The starting design was a 64-residue helical minibinder directed at 7,8-dihydroneopterin aldolase, a folate-pathway enzyme, from a Chloroflexota bacterium. Its third and fourth helices lay against a target surface made of loops, strands and a stretch of helix.

Target sequence: MIESSSAHGADRLVIRGLELRCVVGVEDWERRMAQRLVVDVEVRGDFSTAADSDDFREALDYRAPCVQAAEIAAQGEYRLVETLADRIAGAVLRLSDRVEEVSVSVFKPLALAGFGKAEVRVEVVRGR

Starting binder: GPQEIIDKVLAMPQGDVEASVKQLAKEGVTFEQLAEAIQEAEDSETKGILKNWVQTYHKLEKEQ

Structure prediction before any mutation:
Amino acid sequence: MIESSSAHGADRLVIRGLELRCVVGVEDWERRMAQRLVVDVEVRGDFSTAADSDDFREALDYRAPCVQAAEIAAQGEYRLVETLADRIAGAVLRLSDRVEEVSVSVFKPLALAGFGKAEVRVEVVRGR
Amino acid sequence: GPQEIIDKVLAMPQGDVEASVKQLAKEGVTFEQLAEAIQEAEDSETKGILKNWVQTYHKLEKEQ
């Protein structure tokens, strides 16, 4: 009999709608202002130890990705949204050995302003 | 506040953006106030208008 193992590292912690302010863009006027961005972070891992123990010390602190993203956005200036997303993903990946993969999606509302309802999100995925 | 600046921009002439931005600046609205206002605009058309005005404001300051 072949057992189907549980999907190792398939559990997800999803943070949506994180509002950040960051200097991002290549245009001279963009260098003078922090833009409002909307960031989603998805952390993939295996949360079975936390679930089995019901022990908060075994869980990933879901506030930590928010703190990392906010610090990176506030303390840096970036030309590309891809760079910002990459830095956030790397920082979140390093929060714990239990983090196997991070997806960071950045919505830059001003990027397509004036093109109707068009929106752009840049998503990066970083893993071990 | 930001909505008052949005409302003012939308009520000003749109046919000569440079002239309107000069008037906005003369009335004491700073680049920083305009930049904050654009981020509070909810619809894409208003954001597009304000983006053009932010760019124009920056250009005019550099020409000084």

From the binder's third helix, Phe31, Ala35 and Ile38 rested on target Arg32, Met33 and Leu110, respectively. Gln39 hydrogen-bonded to the target backbone, and Glu36 and Glu40 paired with target Arg21. The fourth helix ran past the target loop bearing Leu110, covered target Trp29 with Lys51, Val54, Gln55 and His58, and reached target Arg32 through His58 and Glu61.

All structures and binding outcomes described here came from computational prediction rather than measurement. Each variant was made from, and compared with, the best design so far, called the incumbent.

F31I was predicted to impair binding severely. The binder's Phe31 had packed against target Arg32, whereas the isoleucine variant could not be placed reliably on the target. A flat aromatic ring can lie along an arginine side chain, and a shorter, branched group presumably could not reproduce that fit.

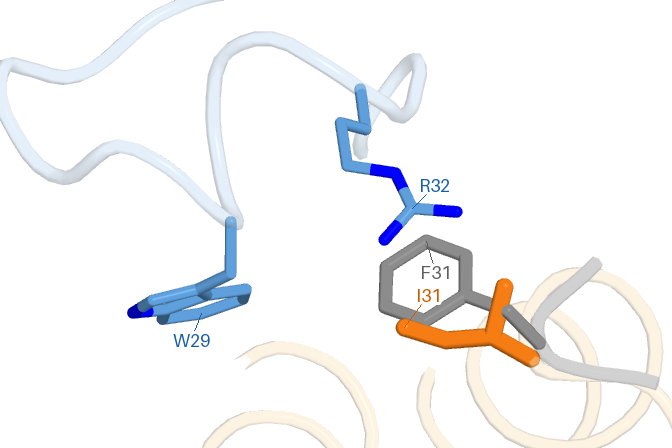
F31I overlaid on the earlier design's pose near target Trp29 and Arg32, with the old side chain gray, the new one orange and target residues blue. The close-ups each come from a single predicted structure, whose polar contacts are dashed; the discussion ignores those that don't recur across predictions.

With F31Y, the modelled interaction became far weaker, and no dependable binding mode emerged. Tyrosine retains the ring that lay on target Arg32, so aromaticity alone was evidently insufficient. The added hydroxyl may have lacked room or a hydrogen-bonding partner.

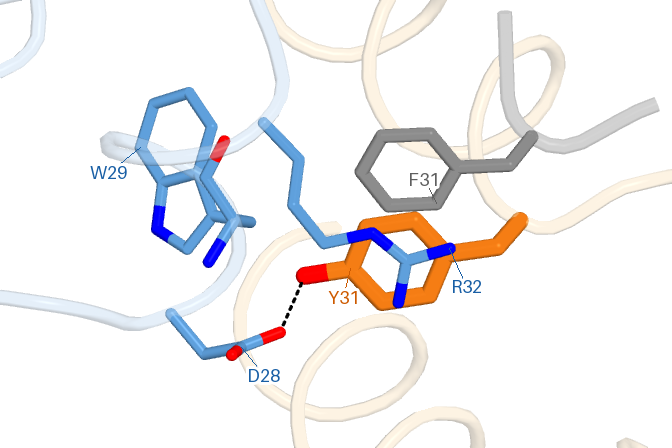
F31Y beside target Asp28, Trp29 and Arg32.

E61V was predicted to destabilize the complex greatly. Glu61, near the end of the binder's fourth helix, had formed a salt bridge with target Arg32. Valine has neither the charge nor the reach to do so, which may explain why the variant's position on the target was uncertain.

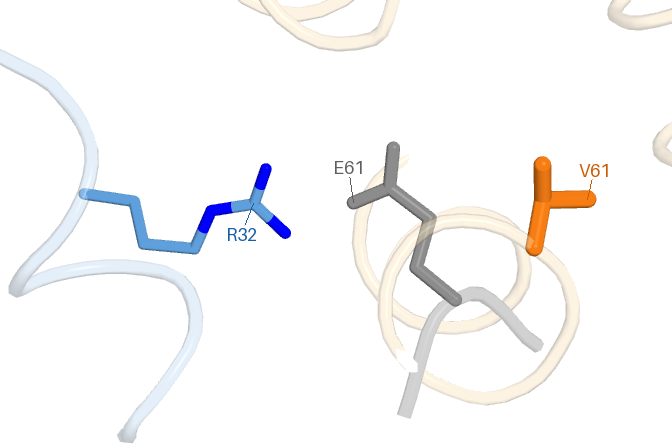
E61V superimposed on the earlier design's pose, with target Arg32.

F31Q underperformed by a wide margin in silico. It too left the docking unresolved, suggesting that a flexible polar amide was a poor substitute for the broad nonpolar face that phenylalanine presented to target Arg32.

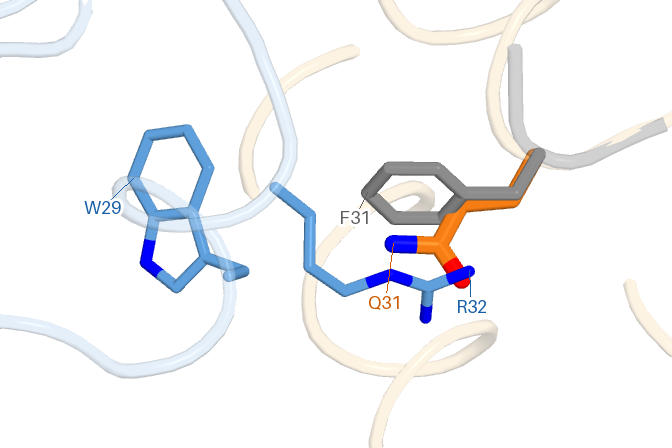
F31Q laid onto the earlier design's pose, near target Trp29 and Arg32.

Q39N was predicted to improve binding greatly. In the binder's third helix, Gln39 had packed on target Met33 and Gln35 and hydrogen-bonded to the backbone of Ala34 and Arg36. Asparagine, one methylene shorter, kept those bonds and the Gln35 contact. It left Met33, but packed on Arg36 and bonded to it through its own backbone as well.

Elsewhere, binder Phe31 gained contact with target Met33 and binder Lys51 with target Ala113, while binder Ser44 exchanged a hydrogen bond to the target's Gly116 backbone for packing on Lys117. The shorter amide plausibly let the helices settle more snugly. This variant became the incumbent.

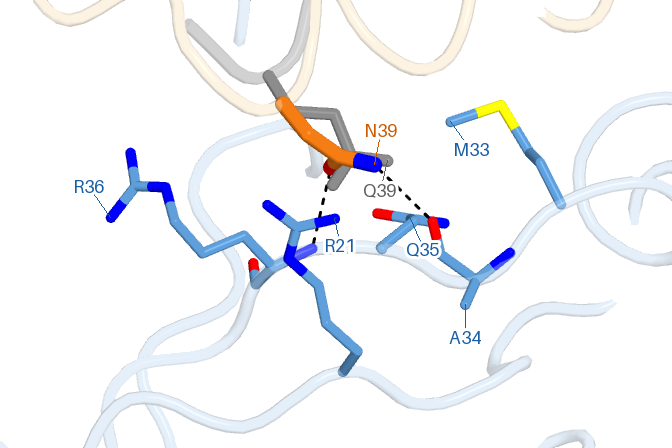
Q39N among target Arg21, Met33, Ala34, Gln35 and Arg36.

K51R was predicted to be harmful. Lys51, in the binder's fourth helix, had packed on target Trp29 and Ala113 and hydrogen-bonded to the backbone of Leu110 and Ala111. Arginine preserved all but the Ala113 contact, and binder Ser44 reverted from target Lys117 to its Gly116 bond. The broad guanidinium group may have fitted less well against this loop.

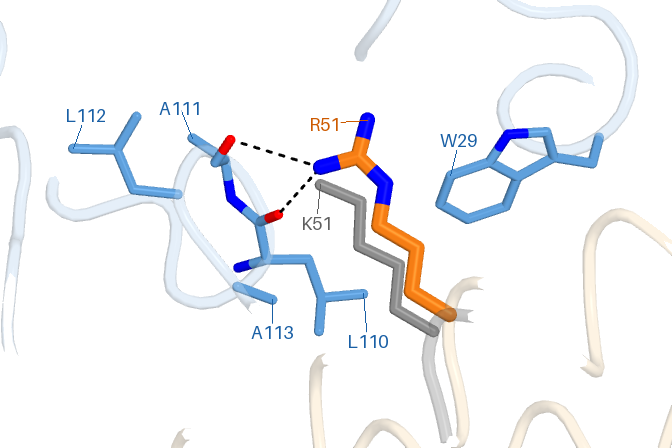
K51R with target Trp29 and the loop from Leu110 to Ala113.

The modelled interaction weakened drastically with F31H. The binder's Phe31 by then touched both target Arg32 and Met33, but histidine yielded no trustworthy arrangement of the complex. Its smaller, more polar ring probably lacked the shape and hydrophobicity this site favored.

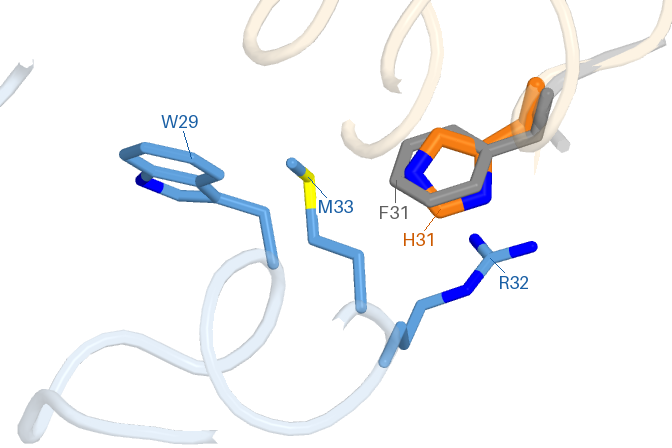
F31H overlaid on the earlier design's pose, with target Trp29, Arg32 and Met33.

K51L was predicted to be harmless, though no improvement, and the incumbent kept its lysine. Leucine gave up the hydrogen bonds to the target backbone at Leu110 and Ala111 but still packed on Trp29 and Ala113. Set beside the arginine variant, this suggested that fit mattered more here than positive charge, with nonpolar packing perhaps offsetting the lost bonds.

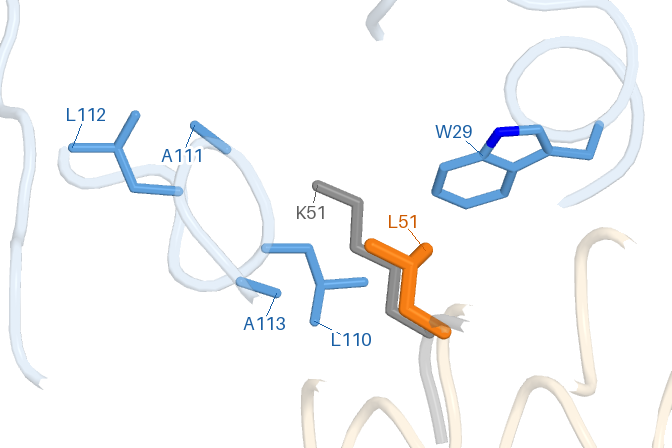
K51L with target Trp29, Leu110, Ala111, Leu112 and Ala113.

G48M left predicted binding essentially unchanged. Gly48, in the binder's fourth helix, had only grazed target Ala113 and Gly114. Methionine packed on Gly114, while binder Lys51 lost its bond to the target's Ala111 backbone, so gain and loss may have cancelled. The glycine stayed.

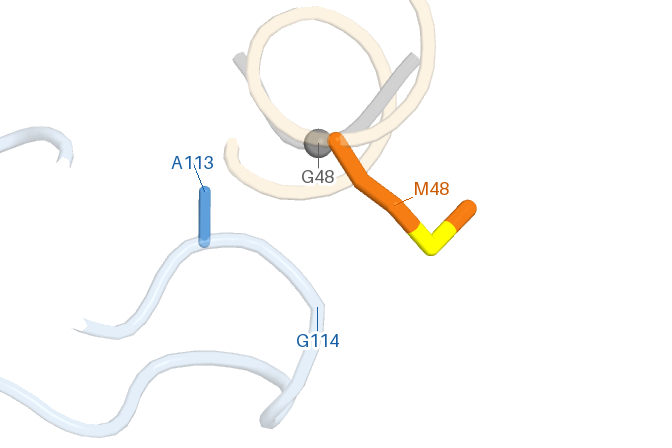
G48M next to target Ala113 and Gly114.

K47L was predicted to stabilize the complex. Lys47, in the binder's fourth helix, had packed on target Leu110 but brought a positive charge close to target Arg36. Leucine kept the packing and removed the likely repulsion. The backbone of binder Ala41 also gained a hydrogen bond to Arg36, although binder Glu42 came near the similarly charged target Glu19. The mutation joined Q39N in the incumbent.

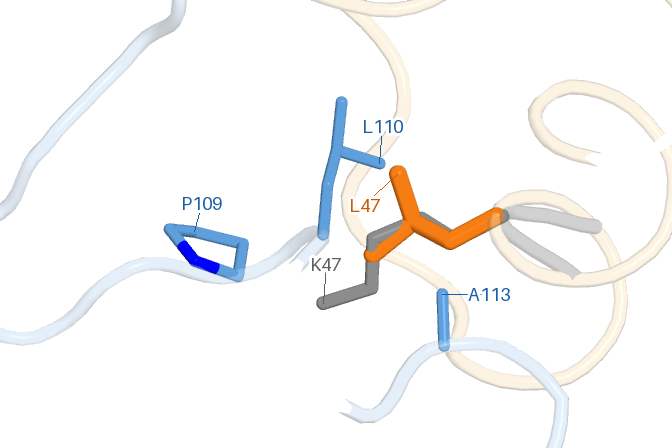
K47L near target Pro109, Leu110 and Ala113.

I38A was predicted to impair binding substantially. Alanine still touched target Leu110 from the binder's third helix, as isoleucine had, but the surrounding contacts shifted. Binder Phe31 left target Met33 for Trp29, and binder Leu47 reached target Pro109. Binder Lys51 lost Trp29 and packed on Leu110 instead of bonding to its backbone. The bulk of isoleucine had apparently held these neighbors in register.

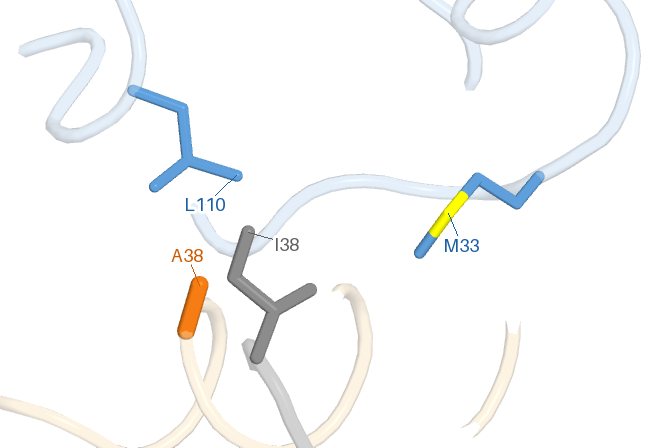
I38A with target Met33 and Leu110.

S44F performed on a par with the incumbent in silico and was not adopted. At the start of the binder's fourth helix, serine had packed on target Lys117, and phenylalanine added Gly116. A ring lying on this probably exposed loop seemed to contribute little.

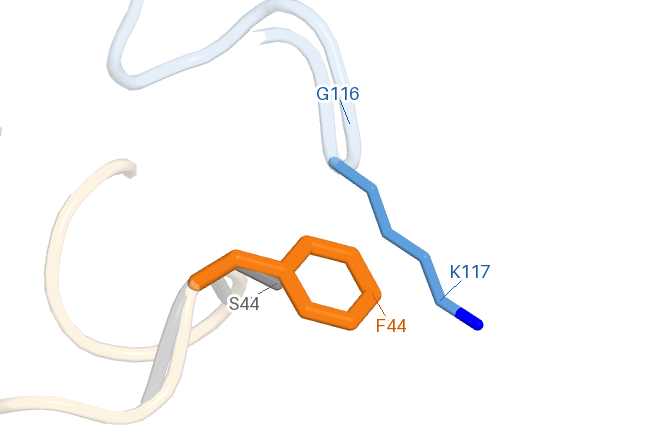
S44F beside target Gly116 and Lys117.

With Q55V, the modelled interaction held steady. Glutamine and valine both packed on target Trp29 from the binder's fourth helix, implying that the indole needed a surface to lean on more than it needed an amide. Gln55 was retained.

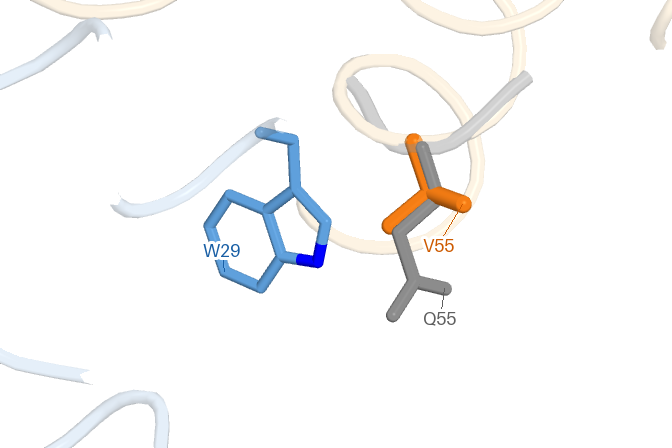
Q55V and target Trp29.

A35G had no appreciable effect on predicted binding. Removing this methyl group from the binder's third helix reduced its packing on target Met33 to a glancing touch. That contact appeared to be minor, and the incumbent was unchanged.

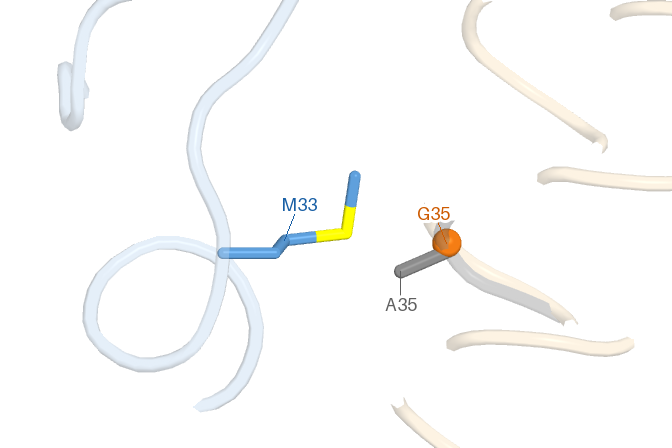
A35G and target Met33.

A19G was predicted to be neutral and was not carried forward. Position 19, in the binder's second helix, made no persistent contact with the target as either residue. Glycine generally costs helix stability, but no such penalty was apparent in this comparison.

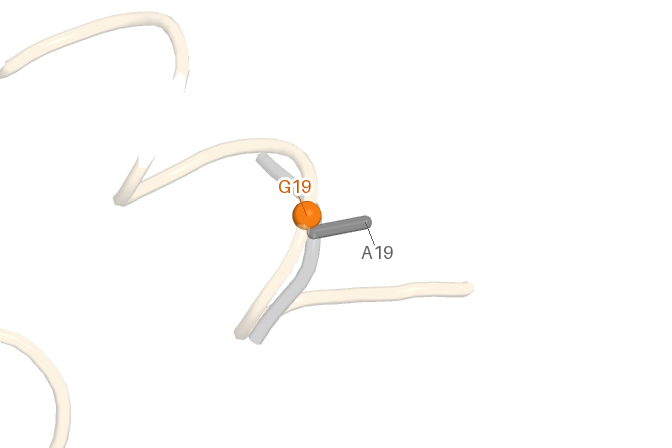
A19G, with no target residue near enough to be drawn.

N52K neither outperformed nor underperformed the incumbent in silico, so the asparagine remained. Although it adjoined Lys51 in the binder's fourth helix, neither side chain consistently engaged the target, and the added charge presumably met only solvent.

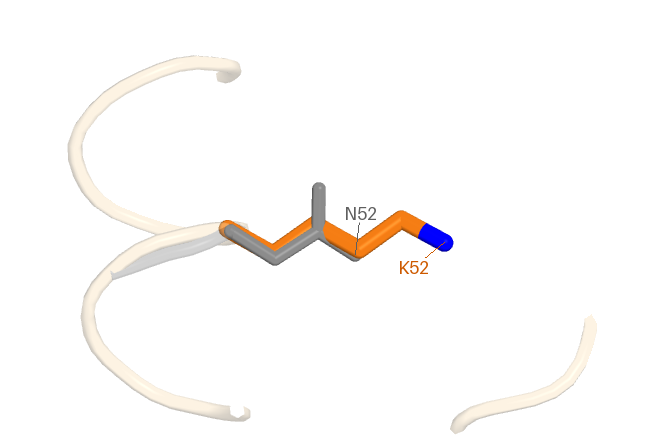
N52K, with no target residue within drawing range.

Predicted binding was much the same after W53Y, which was also set aside. Neither aromatic residue at this position in the binder's fourth helix had lasting contact with the target, so the smaller ring probably left the interface undisturbed.

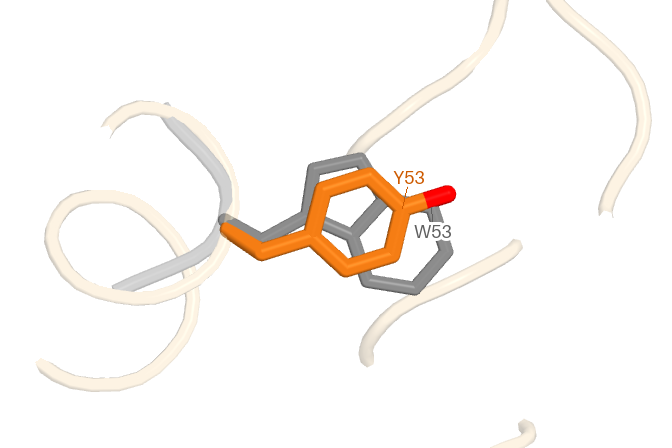
W53Y, shown without target residues because none lay close enough.

A35S was predicted to be harmless but no help. Serine packed on target Met33 as alanine had, although binder Phe31 lost its own contact with that methionine. Together with the glycine variant, this suggested some latitude among small residues here. Ala35 stayed.

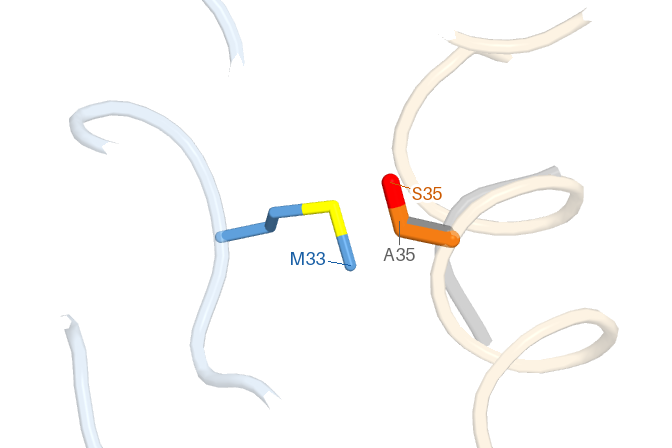
A35S beside target Met33.

G48A made the modelled interaction neither stronger nor weaker and was not kept. Like the binder's original glycine, alanine merely brushed target Ala113 and Gly114. Since methionine had also been neutral, the position seemed to have room to spare and little to gain from filling it.

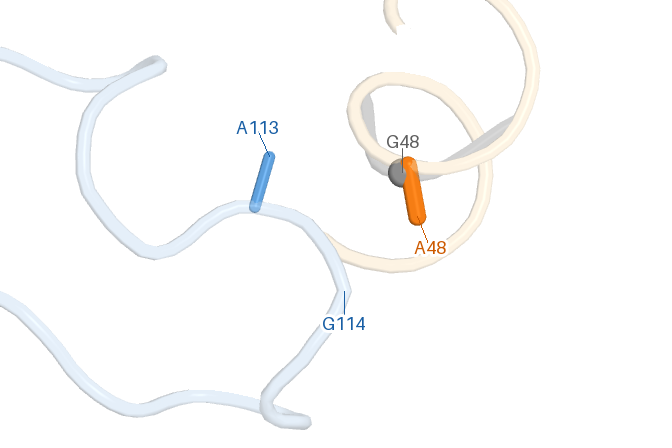
G48A near target Ala113 and Gly114.

The best design overall was Q39N/K47L, which far outperformed the starting binder in silico and had a confidently predicted interface.

Final binder: GPQEIIDKVLAMPQGDVEASVKQLAKEGVTFEQLAEAINEAEDSETLGILKNWVQTYHKLEKEQ

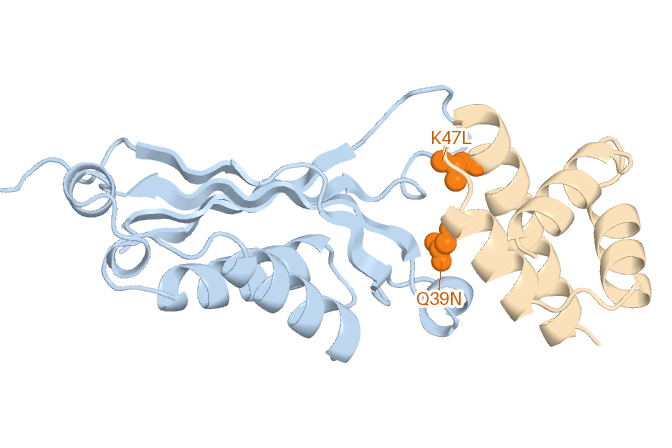
The whole final complex, with the target pale blue, the binder pale orange and the side chains that differ from the start as orange spheres.

Against this target, the predictions favored a binder that surrounded Arg32, with phenylalanine at position 31 for packing and glutamate at 61 for a salt bridge, accompanied in the final model by Glu32 and His58. They favored the short amide of asparagine at 39 to engage the target backbone at Ala34 and Arg36. Against target Leu110, they preferred substantial aliphatic side chains, isoleucine at 38 and leucine at 47. Near target Trp29, packing appeared to count for more than polarity, with lysine or leucine acceptable at 51 and glutamine or valine at 55. Binder positions 19, 35, 44, 48, 52 and 53 tolerated the mutations tried without benefiting.

The predictions argued against replacing Phe31, even with another ring, shrinking Ile38, removing the acid at 61, putting arginine at 51, or keeping a positive charge at 47 beside target Arg36.